Researcher: The target is a LexA repressor DNA-binding domain-containing protein from Alphaproteobacteria, and the binder is an 89-residue minibinder.

Target: MNQKSGAARSPIVHSFTEKQGQYLAFIYAYSRLFRRPPAEADMQRHFQVSPPSVHQMVLTLERAGMIRRQPGVARSIELLVAPQDLPILE

Starting design: QSPSASAAALAGLSLVQRPIYYVYREYAKRQGISPEAARGATLEEAERLLVSLSDRQLRRVVREIARERPEIDGDFLLEFLRQRRRRLA

Backbone model:
Amino acid sequence: MNQKSGAARSPIVHSFTEKQGQYLAFIYAYSRLFRRPPAEADMQRHFQVSPPSVHQMVLTLERAGMIRRQPGVARSIELLVAPQDLPILE
Amino acid sequence: QSPSASAAALAGLSLVQRPIYYVYREYAKRQGISPEAARGATLEEAERLLVSLSDRQLRRVVREIARERPEIDGDFLLEFLRQRRRRLA
């Protein structure tokens, strides 16, 4: 369909960008595979991005209500998006 | 105690790449290939092996991986690898 400017149309349903979706999929897969949440360093290595970039994404996901976490506590990320709504991890 | 050079190298790989190497090294071990030779495999070689395995072979390998590394969720690993195999084929 022909929807432009999807950002202005983020309703109560969890809507995320492709990049955000990949981080969520990573958090899910890592948590399931290794039975504990990823640290930010695990995301840095997977996505090949800098520590500030990862941290900014984590804050963005938290503000959007897609994850919960404890600031300053490693591996405290809890995914709040249902697994069936996640994209395939690329 | 200290992880092998192979284990340390795997920790630096993406989450998508790492399980593919787990399969390669477990399968190589079953074929009598030395751990040294198995550690030298390229990602392309490991991917080709994954694509070549039947579902039964993959289940057997994953069962052994989970037995050797109890921190890994074997059921999830199997489904993750099936999905990856489909995308690579």

How does the binder sit?

Modeller: Every structure and outcome here is computed, with no binding measurements behind it. Binder Leu15, in helix 2, rests against target Phe26, Ala29, Tyr30, Phe34 and Leu89. The binder loop carrying Pro70, Ile72 and Asp73 runs along target Arg32 to Arg35. From binder helix 6, Phe76 and Leu77 cover target Leu33, while Gln83 and Arg87 reach the target's tail at Ile88.

Researcher: Quick sanity check on the binder replacement p.Leu15Val: gain, loss, or wash?

Modeller: A large predicted loss. Valine keeps target Phe26 and Tyr30 and adds Leu33, but gives up Ala29, Phe34, Leu89 and a backbone hydrogen bond to His46. It is probably too short for this hydrophobic patch.

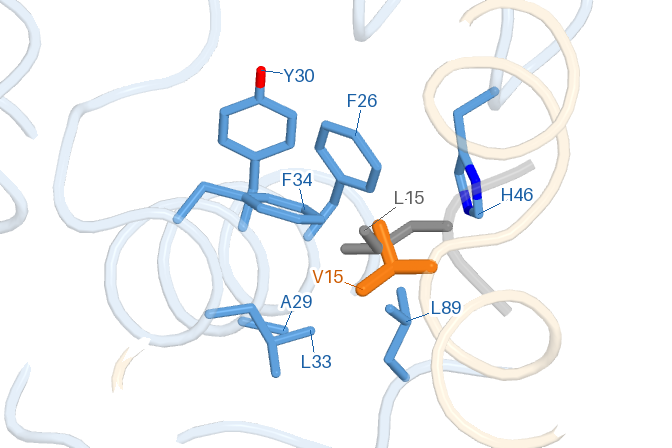
Binder p.Leu15Val, with the old side chain gray, the new one orange, and target Phe26, Ala29, Tyr30, Leu33, Phe34, His46 and Leu89 blue. Here and below, any dashes link polar atoms that lie close in one sampled model; some don't hold up in repeat predictions, and the text doesn't count them.

Researcher: Should p.Leu15Met be avoided?

Modeller: No, it boosts predicted binding and joins the parent sequence. Methionine touches only target Tyr30 and Phe34, but binder Val16 now reaches target Phe26 and Tyr30, and binder Ser14 hydrogen-bonds to target His46. A flexible, unbranched side chain may let its neighbours settle in.

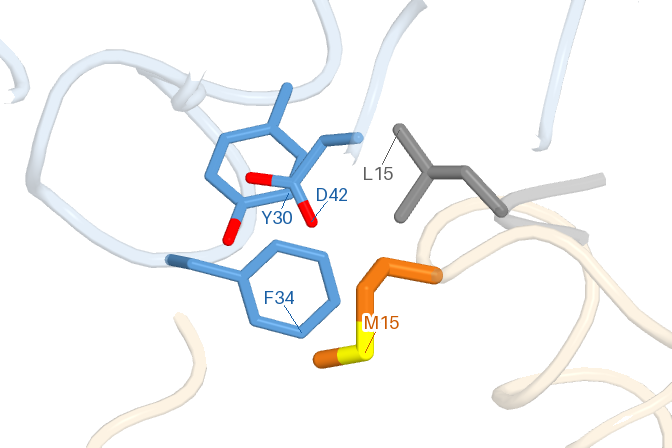
Binder p.Leu15Met, with the old binder overlaid on the new pose, beside target Tyr30, Phe34 and Asp42.

Researcher: State whether p.Arg84Gln is favourable or unfavourable for binding.

Modeller: Strongly unfavourable in this prediction. Arg84, in binder helix 6, has no stable partner, and glutamine only grazes target Ile88 and Leu89. Binder Ser14 loses target His46, and target Phe26 passes from binder Val16 to Met15, suggesting that the cost arises around helix 2.

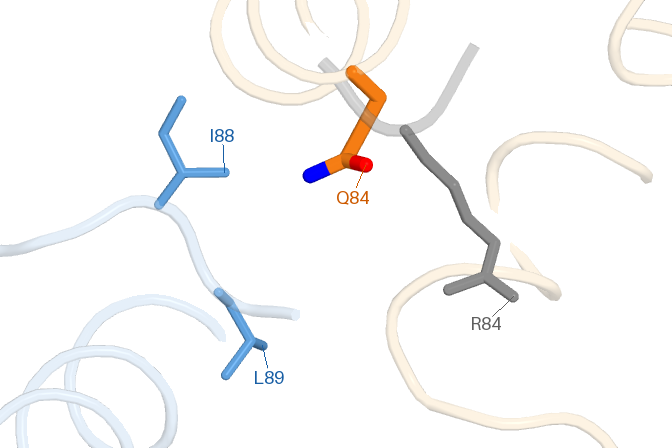
Binder p.Arg84Gln beside target Ile88 and Leu89.

Researcher: Is p.Phe76Ser a gain, a loss, or a wash?

Modeller: A predicted loss. The ring lies across target Tyr28, Ala29, Arg32 and Leu33, whereas serine keeps only Arg32, hydrogen-bonding to its backbone. That bond and a new salt bridge from binder Asp73 to target Arg35 apparently cannot offset placing a polar group on this largely nonpolar surface.

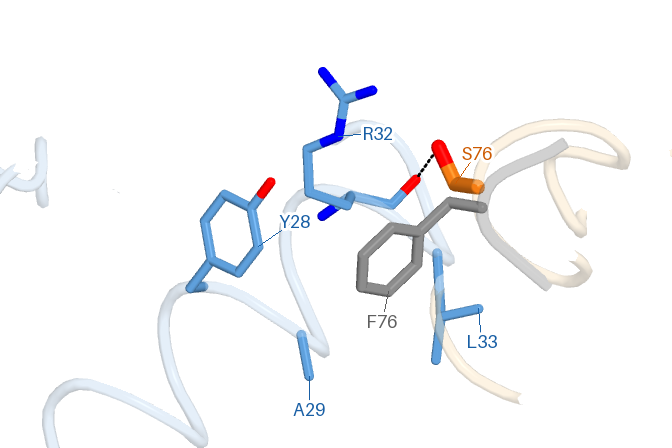
Binder p.Phe76Ser beside target Tyr28, Ala29, Arg32 and Leu33.

Researcher: Should p.Leu77Ile be avoided?

Modeller: Yes, predicted binding drops sharply. Leucine sits against target Leu33, but the isoleucine variant cannot be placed reliably. Branching next to the backbone may fit poorly in helix 6.

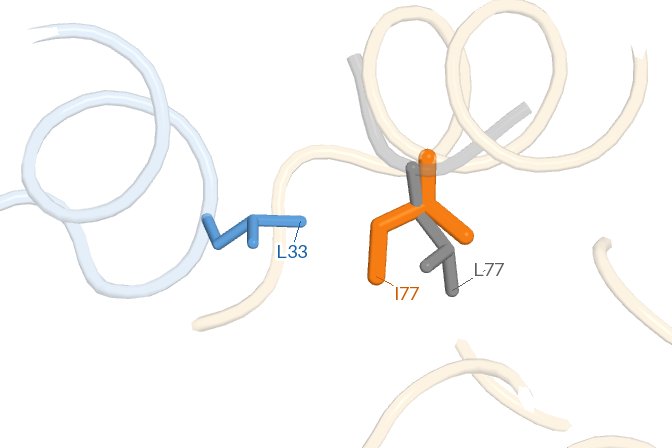
Binder p.Leu77Ile beside target Leu33.

Researcher: Is p.Phe80Met favourable or unfavourable?

Modeller: Unfavourable, as modelled. From binder helix 6, Phe80 covers target Ala29 and Leu33; methionine retains only Leu33. Binder Ser14 and Val16 also lose target His46 and Phe26, respectively, so the ring may help seat both helices.

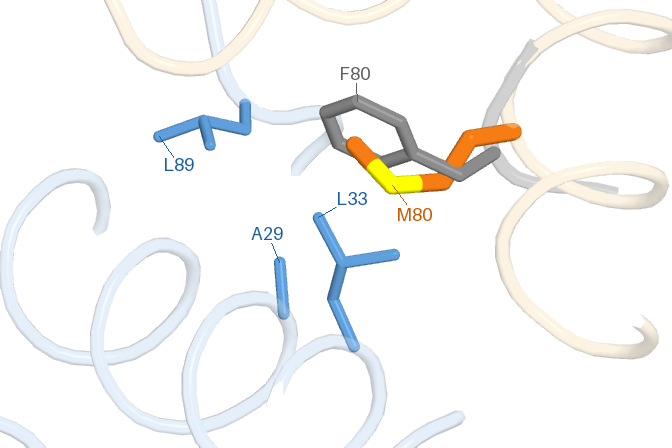
Binder p.Phe80Met beside target Ala29, Leu33 and Leu89.

Researcher: Quick check on p.Leu13Gln: gain, loss, or wash?

Modeller: A computed loss. In this binder loop, either residue merely brushes target Arg45, so the contacts do not explain it.

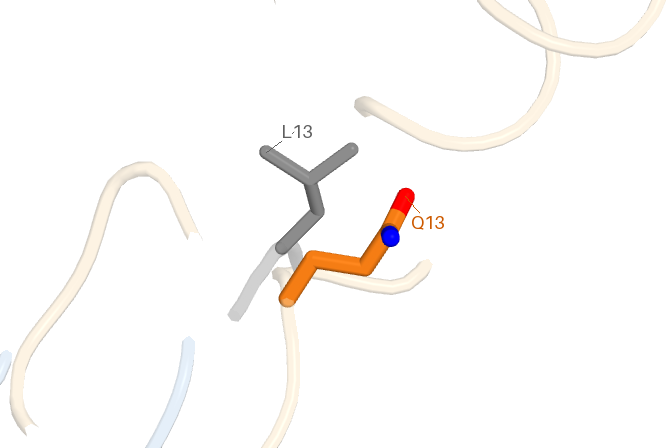
Close-up of binder p.Leu13Gln.

Researcher: Should p.Gly40Ala be avoided?

Modeller: Yes, expected binding falls steeply. Gly40, in binder helix 3, makes no lasting target contact, and the variant has no dependable pose. An added methyl might crowd the binder's own fold, but the contacts cannot tell us.

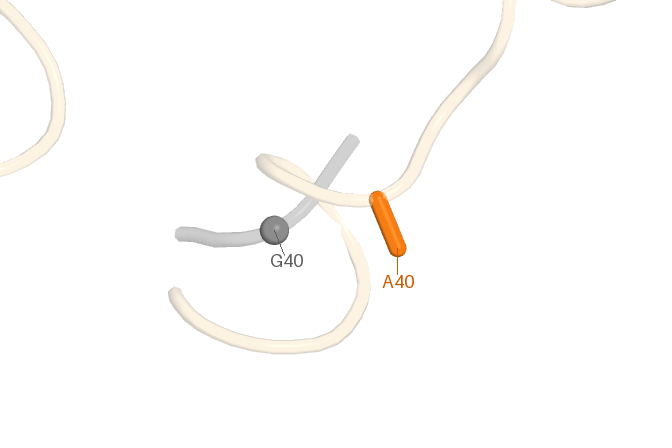
Close-up of binder p.Gly40Ala.

Researcher: State whether p.Leu13Phe is favourable or unfavourable.

Modeller: Favourable in the prediction, and it is carried forward. Where leucine only skims target Arg45, binder Phe13 makes a backbone hydrogen bond to it, as does binder Leu10. Binder Arg84 also bonds to the backbone of target Glu90. Since glutamine fares worse here, a bulky hydrophobic residue may help position the loop.

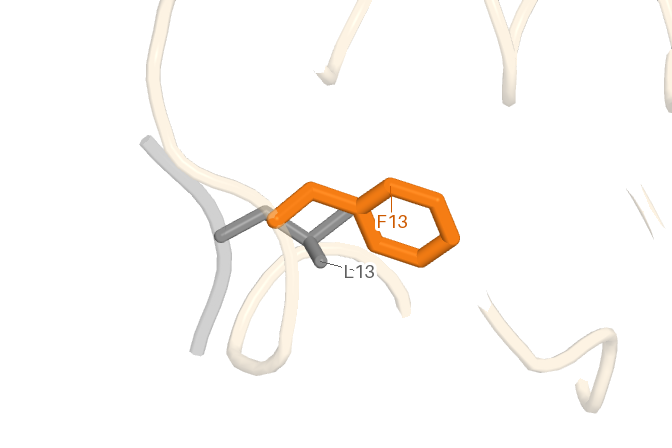
Close-up of binder p.Leu13Phe.

Researcher: And p.Ile72His: gain, loss, or wash?

Modeller: A large modelled loss. Histidine keeps isoleucine's contact with target Phe34 and adds a backbone hydrogen bond to target Arg35. However, binder Leu10, Ala11 and Phe13 all lose their backbone bonds to target Arg45, which may outweigh the local gain.

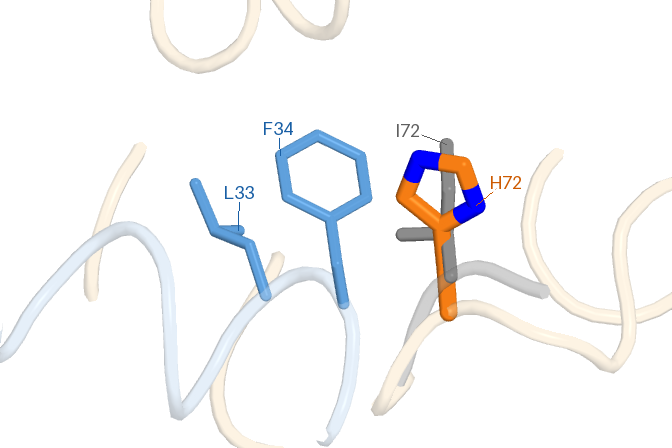
Binder p.Ile72His beside target Leu33 and Phe34.

Researcher: Should p.Arg84His be avoided?

Modeller: Yes, predicted binding is much weaker. In the parent sequence, Arg84 hydrogen-bonds to the backbone of target Leu89 and Glu90; with histidine, the binder's placement is uncertain. The short, rigid side chain may not reach that backbone.

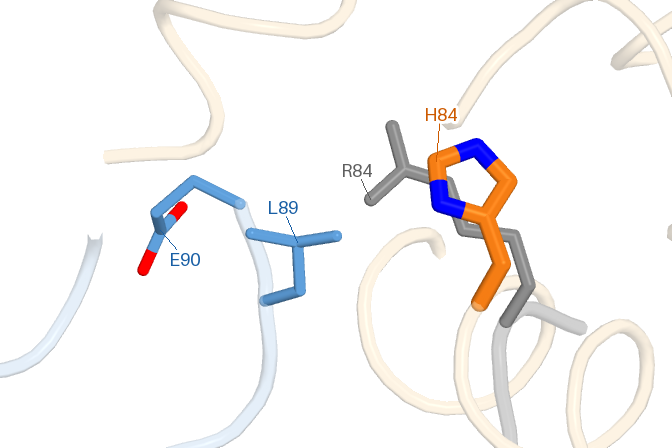
Binder p.Arg84His, overlaid on the earlier pose, beside target Leu89 and Glu90.

Researcher: With binder Phe13 in place, is p.Arg84Gln favourable or unfavourable?

Modeller: Strongly favourable, as computed, and it enters the parent sequence. Glutamine keeps the bond to target Leu89's backbone but not Glu90's. Binder Val16 gains target Leu89, while binder Arg87 loses its salt bridge to target Glu90. The same replacement does badly alongside binder Leu13, so its effect depends on position 13, perhaps through how helix 6 meets the target's tail.

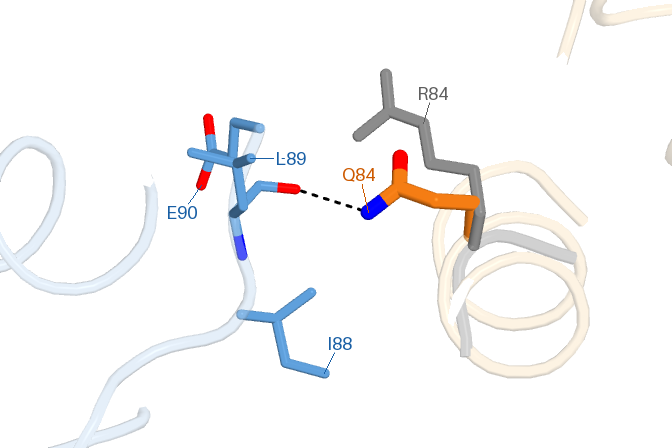
Binder p.Arg84Gln beside target Ile88, Leu89 and Glu90.

Researcher: Quick sanity check on p.Met15Leu: gain, loss, or wash?

Modeller: A large predicted loss. Leucine keeps target Tyr30 and Phe34 and adds Phe26, Ala29, Leu33, Leu89 and a backbone hydrogen bond to His46. These contacts do not account for the result: touching more residues need not make a better design.

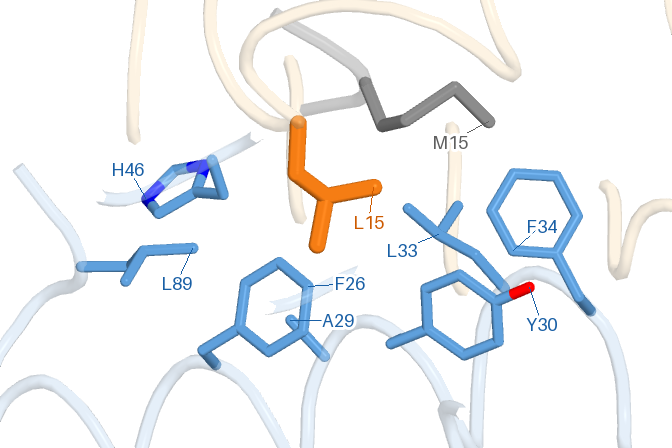
Binder p.Met15Leu, with the old binder overlaid on the new pose, beside target Phe26, Ala29, Tyr30, Leu33, Phe34, His46 and Leu89.

Researcher: Should p.Glu71Phe be avoided?

Modeller: Yes, modelled binding drops a long way. This loop glutamate lightly touches target Leu33, Phe34 and Arg35, while phenylalanine settles against Phe34. Binder Asp73 gains a salt bridge to target Arg32, but binder Pro70 loses its backbone bond to target Arg35, and binder Val16 leaves target Leu33. Accommodating the ring may displace the loop.

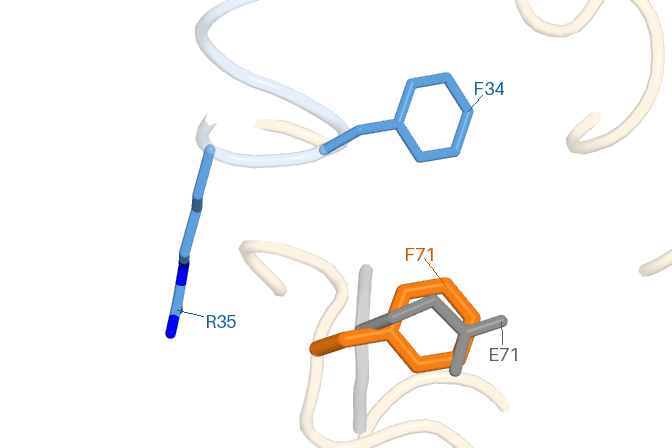
Binder p.Glu71Phe beside target Phe34 and Arg35.

Researcher: State whether p.Phe76Ala is favourable or unfavourable.

Modeller: Neither; it looks neutral in the prediction, and the parent sequence keeps Phe76. Alanine loses target Tyr28 and Ala29 but holds Arg32 and, unlike serine, Leu33. New salt bridges, from binder Asp73 to target Arg35 and binder Glu79 to target Arg32, may compensate. The serine variant has a different parent sequence, so that comparison is imperfect.

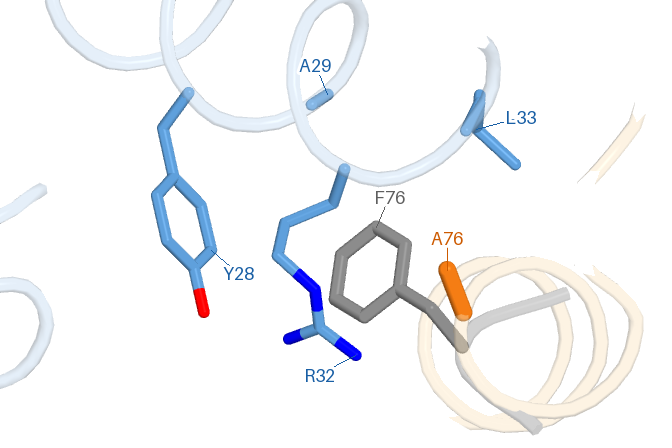
Binder p.Phe76Ala beside target Tyr28, Ala29, Arg32 and Leu33.

Researcher: Is p.Gln83Tyr a gain, a loss, or a wash?

Modeller: A large computed loss. Glutamine lies against target Ile88, whereas tyrosine yields no trustworthy pose. The ring may be too bulky beside the target's tail.

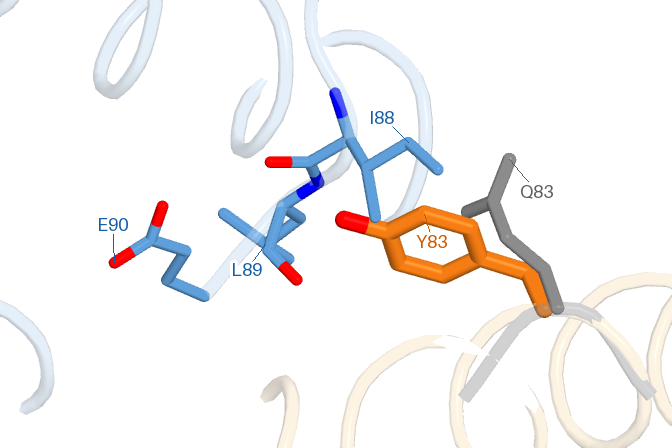
Binder p.Gln83Tyr, overlaid on the earlier pose, beside target Ile88, Leu89 and Glu90.

Researcher: Should p.Phe76Trp be avoided?

Modeller: Yes, predicted binding falls sharply, and the pose becomes unreliable. Phenylalanine fits against target Tyr28, Ala29, Arg32 and Leu33, and alanine is tolerated, so tryptophan plausibly exceeds the available room.

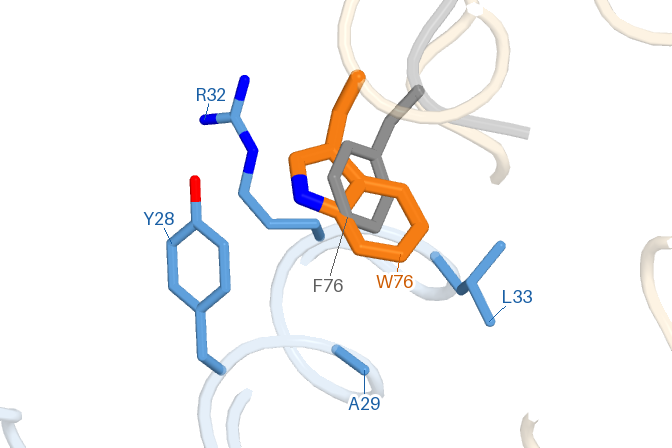
Binder p.Phe76Trp beside target Tyr28, Ala29, Arg32 and Leu33.

Researcher: Which variant ranks best overall?

Modeller: The one carrying p.Leu13Phe, p.Leu15Met and p.Arg84Gln. It is predicted to be far better than the start, with a confidently modelled interface.

Final design: QSPSASAAALAGFSMVQRPIYYVYREYAKRQGISPEAARGATLEEAERLLVSLSDRQLRRVVREIARERPEIDGDFLLEFLRQQRRRLA

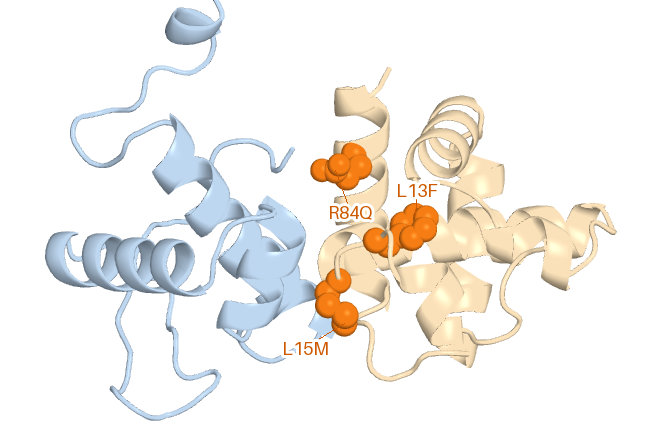
The whole final complex, with the target pale blue, the binder pale orange, and side chains that differ from the start as orange spheres.

Researcher: What does this target want from a binder?

Modeller: The predictions favour hydrophobic cover over target Phe26, Ala29, Tyr30, Leu33 and Phe34. The binder supplies it through flexible Met15, aliphatic Val16, Ile72 and Leu77, and aromatic Phe80, with phenylalanine or alanine at 76.

Around that patch, they favour hydrogen bonds: binder Ser14 to target His46, the backbone of binder Pro70 and Asp73 to target Arg35 and Leu33, and binder Gln84 to target Leu89's backbone. That glutamine is favoured only with Phe13 in the binder loop. Binder Gln83 and Arg87 complete the contact with the target's tail.

In the binder, the predictions argue against valine or leucine at 15, isoleucine at 77, methionine at 80, and histidine at 72 or 84. They also disfavour polar glutamine at 13 and serine at 76, and added bulk at 40, 71, 76 or 83.